Interviewer: The target is an SH3 domain-containing protein from an uncultured Fretibacterium species, possibly just one domain of it.

Target sequence: MVWVLAGATCGEGAYPTILQCTGSSVRIRAEPDRTSDILDKADVGDRFIALGETSVDGSVWYEVELSAAKGTGWLFGEYAEEYLEESERTPSVYAAVSTAIRISRSFGYTPERARALFGKPQKETKKKVYIEMAGEKLWDETLIYPTHEAHYLGGYLTSVRVREGTMPFGEIRIGDPGKKLVEVLGNPGDKTDANWSYELPTLEFLTFEVGNGRVAAMTYERAMD

Starting minibinder: MLTVNVFMDREGGEDEYLSFRARTREELDEAERKVLRFMAKYKSPRQQRILRAILAHIRRRRR

Designer: Every structure and binding effect here comes from computation rather than measurement.

Interviewer: The first round puts N5L, K34N and A53M into the binder. Is the predicted effect on affinity positive, negative or null?

Designer: Negative. These substitutions alter the first strand and both helices, but neither the starting design nor the variant docks convincingly, so no contact explains it. The start remains the incumbent.

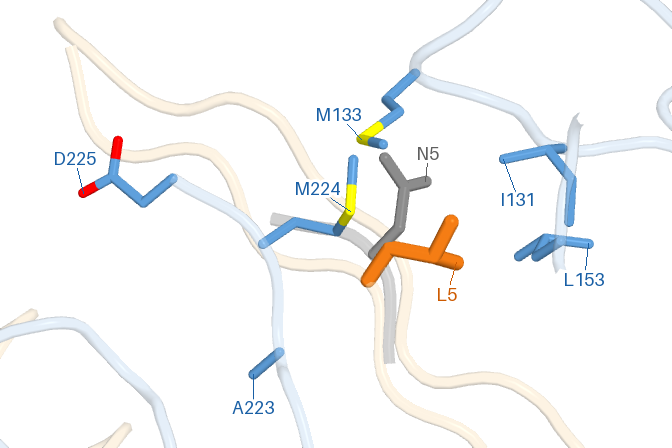
Binder substitution N5L near target I131, M133 and L153, with the old side chain gray, the new one orange and target residues blue. In every panel, a dashed line is a polar contact in that particular model; a bond that most other predictions lack is treated as absent in the text.

Interviewer: Do F7L, S19E, K34Q and I50V improve recognition of the target?

Designer: No, predicted recognition worsens. Two hydrophobic side chains shrink and the binder becomes more negative, but its placement is too uncertain to blame either change.

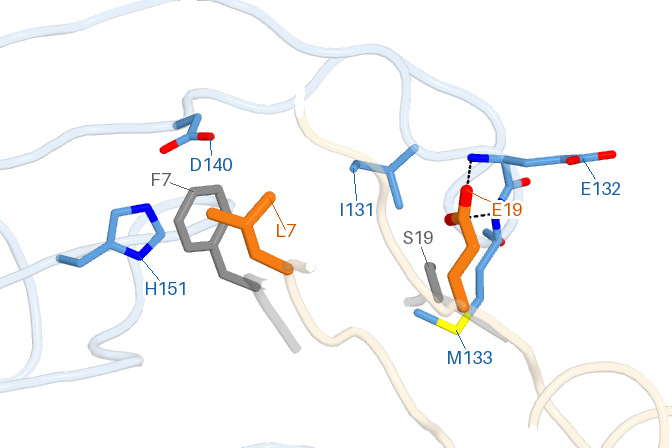
S19E and F7L, with target M133, D140 and H151.

Interviewer: In which direction do S19A, F20W and K34H push binding?

Designer: Downward, in the model. The second strand loses a hydroxyl and gains a larger ring, and the first helix loses a lysine. There are still no trustworthy contacts to interpret.

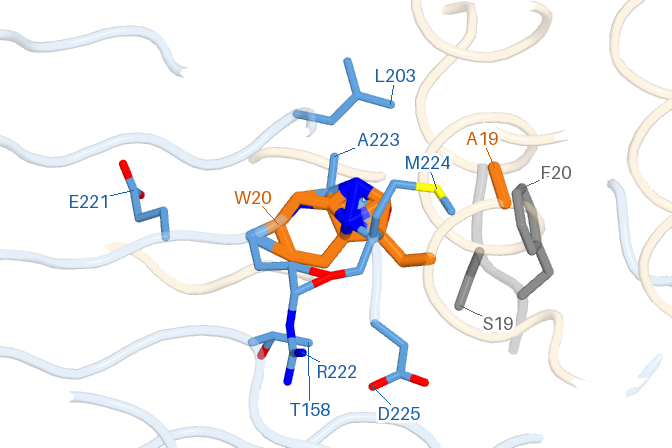
F20W and S19A near target L203 and E221, with the old binder laid onto the new pose.

Interviewer: What are V4P, R46K and I50M likely to do to binding?

Designer: Likely diminish it. Proline lacks the backbone NH used in strand pairing, which may matter at position 4, though the two substitutions in the second helix could also be responsible.

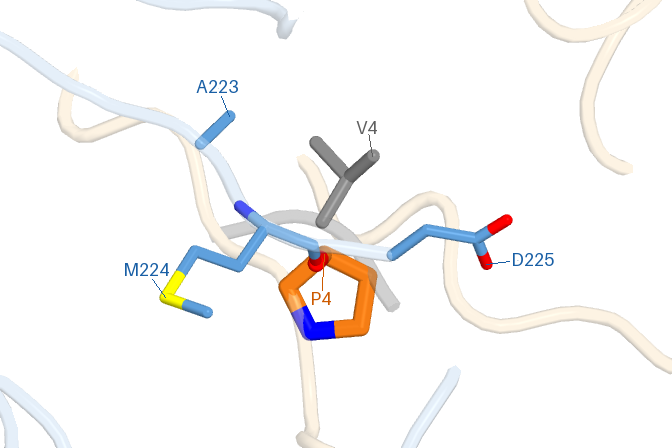
V4P near target A223, M224 and D225, with the old binder laid onto the new pose.

Interviewer: With I50E alone, would the complex be more or less stable?

Designer: Less stable, by prediction. A charge replaces a hydrophobic side chain on the second helix, perhaps spoiling a packing surface, but neither version settles clearly on the target.

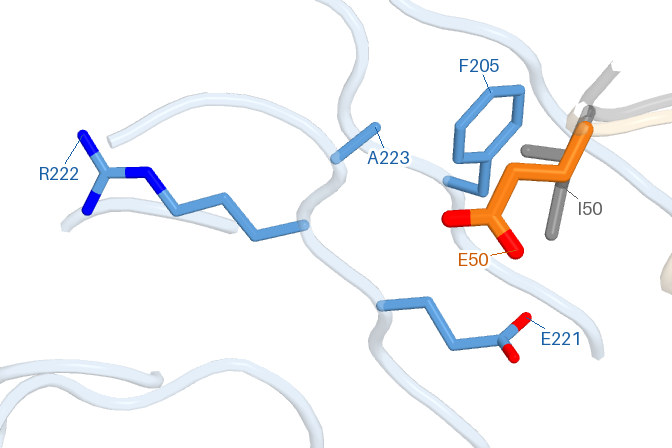
I50E, with target F205 and E221.

Interviewer: Do N5P, M8F, R21D and H57K leave binding unchanged?

Designer: Yes, predicted binding is about the same. Both placements are unreliable, so this says little about tolerance for a strand proline or a charge reversal. The incumbent stays.

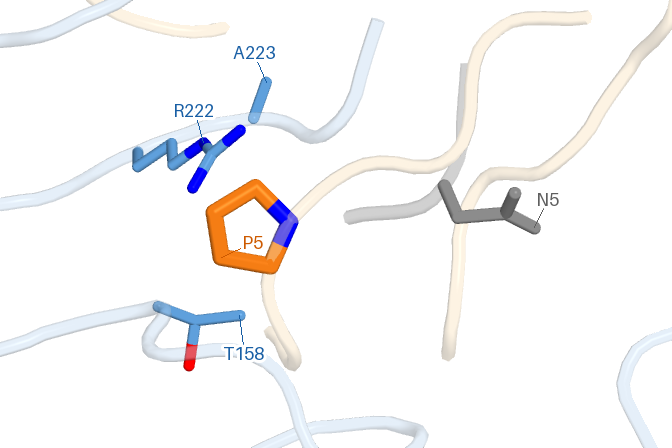
N5P near target T158, R222 and A223, with the old binder laid onto the new pose.

Interviewer: Next come Y17F, S19E and R46K. Positive, negative or null?

Designer: Negative, as computed. The second strand loses the tyrosine hydroxyl and gains an acid, while position 46 stays positive. The binding geometry remains unresolved, and so does the cause.

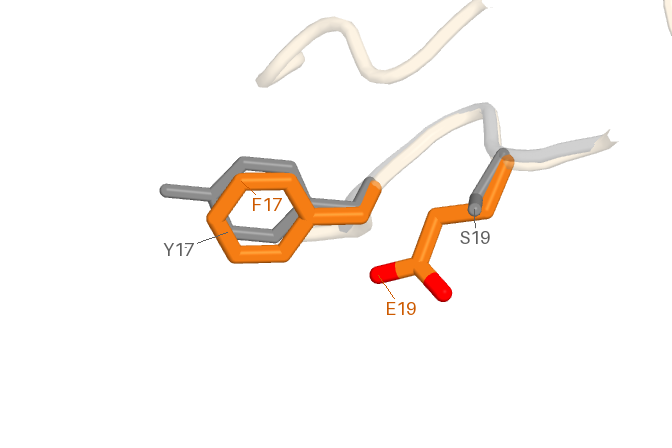
Y17F and S19E, with the old binder laid onto the new pose and no target residue close enough to draw.

Interviewer: Is recognition improved by T3L, N5R, Y17I and H57R?

Designer: No, it is predicted to worsen. The strands gain aliphatic side chains and the binder gains two arginines, yet no dependable interface appears. We keep the starting sequence.

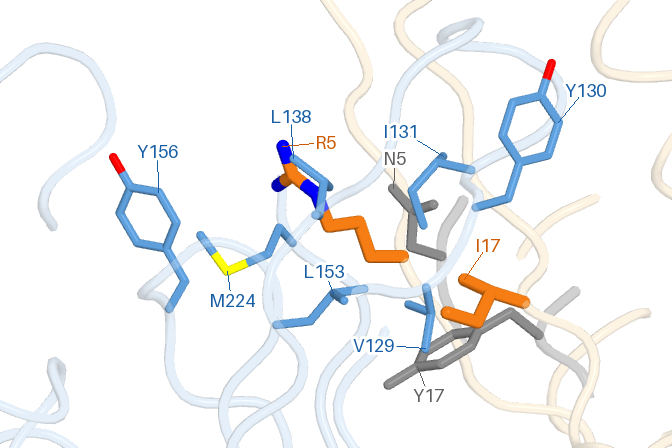
N5R and Y17I, with target V129, I131 and L153.

Interviewer: Which way does R49Y push binding?

Designer: Sharply upward in the prediction, and the binder now has a well-defined position. From the second helix, Y49 lies against target G189, D190, S197, E199 and F205, and hydrogen-bonds to the backbone of E199. A ring with a polar tip plausibly suits this mixed surface. This becomes the incumbent.

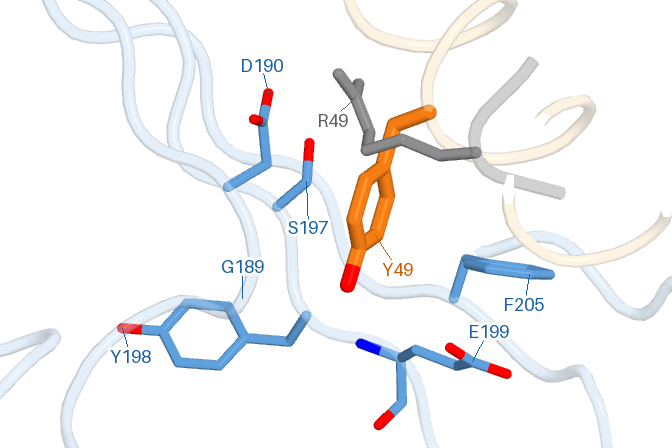
R49Y, with target D190, S197, E199 and F205.

Interviewer: What are T3V, V4P, R46M and R52L likely to do?

Designer: Likely diminish binding greatly, and the defined placement is lost. In the incumbent, strand residue T3 rests on target M133 and D225, while V4 grazes L203 and A223. On the helix, R46 forms a salt bridge with target E221, and R52 with D190. Uncharged replacements cannot make those bridges, but the proline could be costly too.

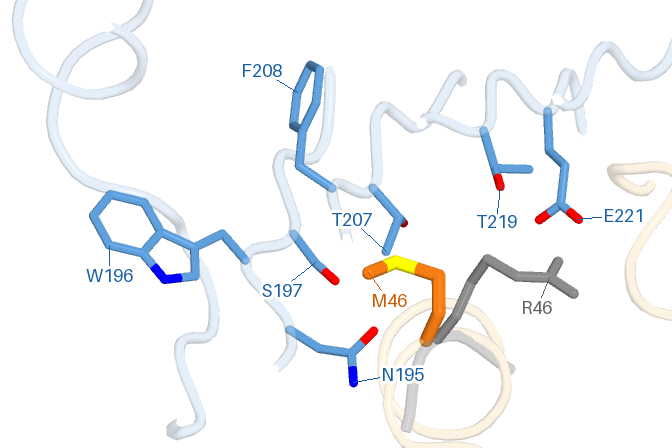
R46M near target T207, T219 and E221, with the variant laid onto the earlier design's pose.

Interviewer: Would D9E make the complex more or less stable?

Designer: Less stable, the model says. The longer loop side chain gains a salt bridge to target R161 but remains near the like-charged E149. Meanwhile binder D15 loses its bridge to target K127, which may outweigh the gain. We keep D9.

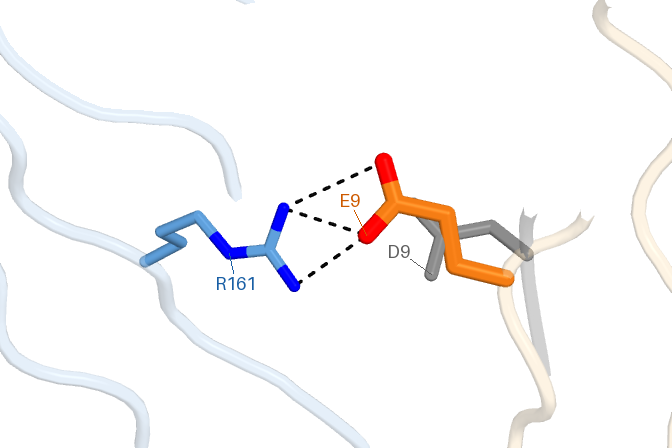
D9E, with target R161.

Interviewer: Does F7P leave binding unchanged?

Designer: No, predicted binding falls steeply. F7 sits against target H151, and with proline the whole binder loses its clear placement. Distortion of the first strand is a plausible reason, on top of the lost contact. The incumbent holds.

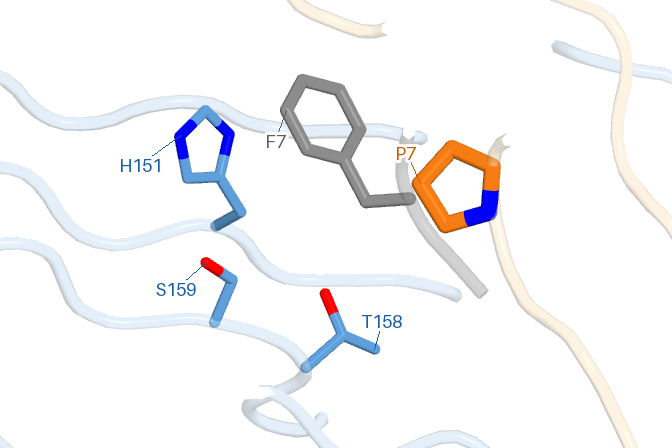
F7P, with target H151, T158 and S159.

Interviewer: What is the effect on affinity of N5L, Y49R and A56R?

Designer: Positive, by prediction, and all three carry forward. N5 touched target L153, whereas L5 reaches a hydrophobic patch of I131, M133, L153 and M224, and its backbone hydrogen bond shifts from A223 to M224. R49 gives up the tyrosine's broader packing for a salt bridge to target D190 and a hydrogen bond to S197. R56 bridges to target E199, where alanine had no lasting contact.

Elsewhere, binder T3 gains a backbone hydrogen bond to D225, and binder Y17 moves from T158 onto V129 and I131. Position 49 is back to its starting residue, so tyrosine is not essential. L5 also appeared in the unsuccessful first round, so its companions may matter, and no single substitution can take the credit.

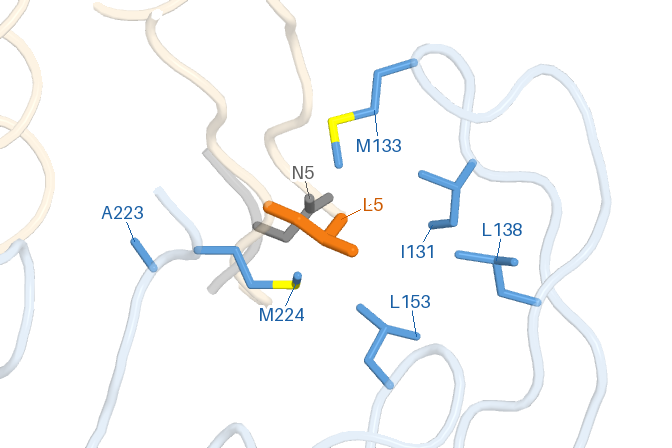
N5L, with target I131, M133, L153 and M224.

Interviewer: Do D15Y, Y17H and R61Q improve recognition?

Designer: No, computed recognition is far worse. In the loop, Y15 forfeits the salt bridge to target K127, although it also removes an acid near D140. H17 keeps tyrosine's hydrogen bond to target D140 and its contacts with V129, I131 and L153, but no longer packs against D140. Q61 loses a faint touch on D225. The missing bridge is a suspect, though it is not isolated. None is kept.

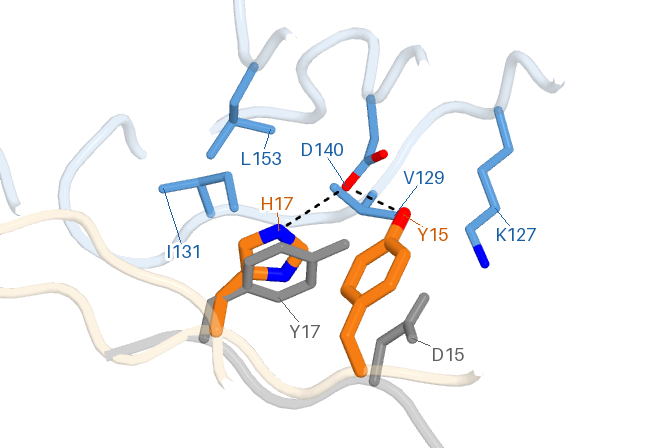
Y17H and D15Y, with target K127, V129, I131 and D140.

Interviewer: In which direction do F7R, D9E, A40E and Y42F push binding?

Designer: Upward, in the model, and all four join the incumbent. F7 only brushed target H151 by this stage. R7 packs against it, hydrogen-bonds to it and forms a salt bridge with D140. Positions 9, 40 and 42 have no persistent target contact before or after, and D9E alone was unfavorable earlier. That suggests the arginine helps, without proving it.

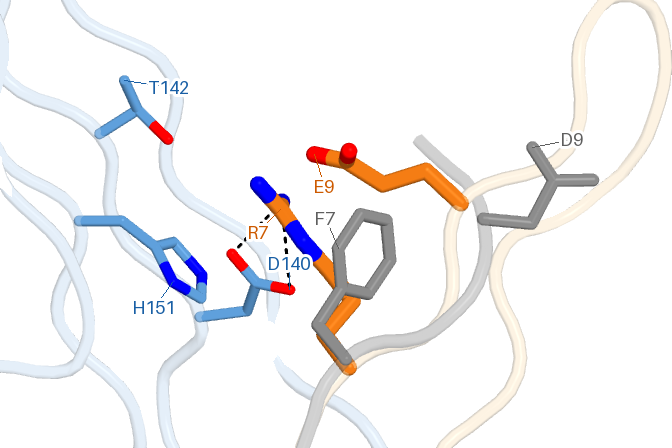
F7R and D9E, with target D140, T142 and H151.

Interviewer: What is A53K likely to do to binding?

Designer: Likely diminish it a great deal. A53, on the second helix, sits against target E199 and F205. Lysine keeps the F205 contact and adds a salt bridge to E199 and hydrogen bonds to the backbone of L200 and T202, so the contacts alone do not explain the loss. A long, charged side chain may fit poorly where the helix lies close. Alanine stays.

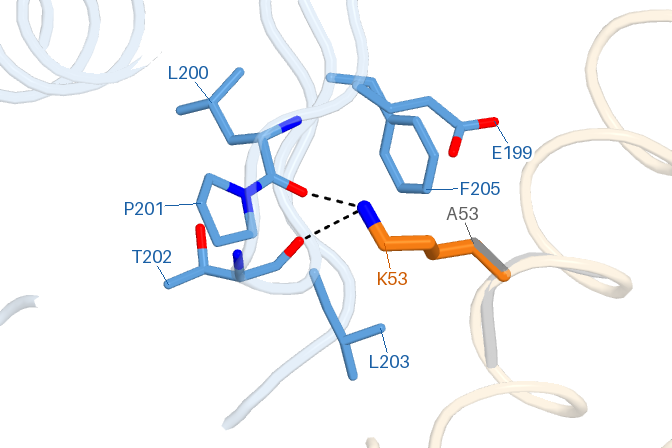
A53K, with target E199, L200, T202 and F205.

Interviewer: Which design is best overall?

Designer: The one from round fifteen, carrying N5L, F7R, D9E, A40E, Y42F and A56R. It has a confidently modelled interface and is predicted to bind far better than the start.

Its sequence: MLTVLVRMEREGGEDEYLSFRARTREELDEAERKVLRFMEKFKSPRQQRILRAILRHIRRRRR

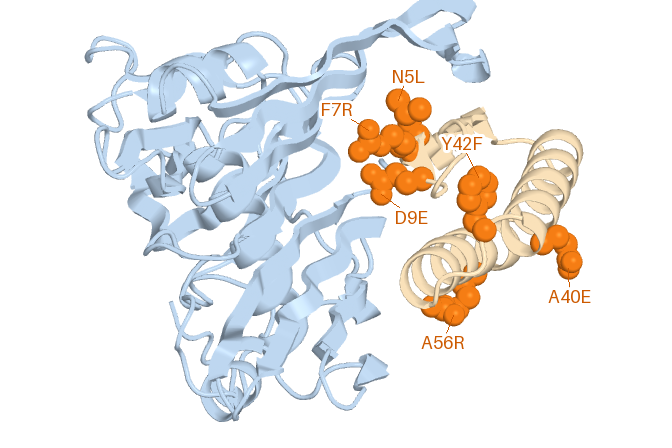
The final complex, with the target pale blue, the binder pale orange and side chains that differ from the start as orange spheres.

Interviewer: What does this target want from a binder?

Designer: The predictions favor a strand that pairs with the target's end, through backbone hydrogen bonds from binder T3 to D225 and L5 to A223. Beside it, a hydrophobic residue at binder position 5 and a tyrosine at 17 together cover target V129, I131, M133 and L153. On the second helix, I50, a small A53, I54 and H57 pack across target F205, A223 and L203.

Around that packing, they favor complementary charges. Binder R7, K34, R46, R49, R56 and R61 meet target D140, E132, E221, D190, E199 and D225, respectively, while an acid at binder position 15 meets K127. Tyrosine is an alternative at 49. Many of these contacts were never tested singly.

The predictions argue against proline at 7, lysine at 53, glutamate at 50 and, less certainly, losing the bridge from D15. An added salt bridge is not enough by itself, since both single substitutions that made one lowered predicted binding.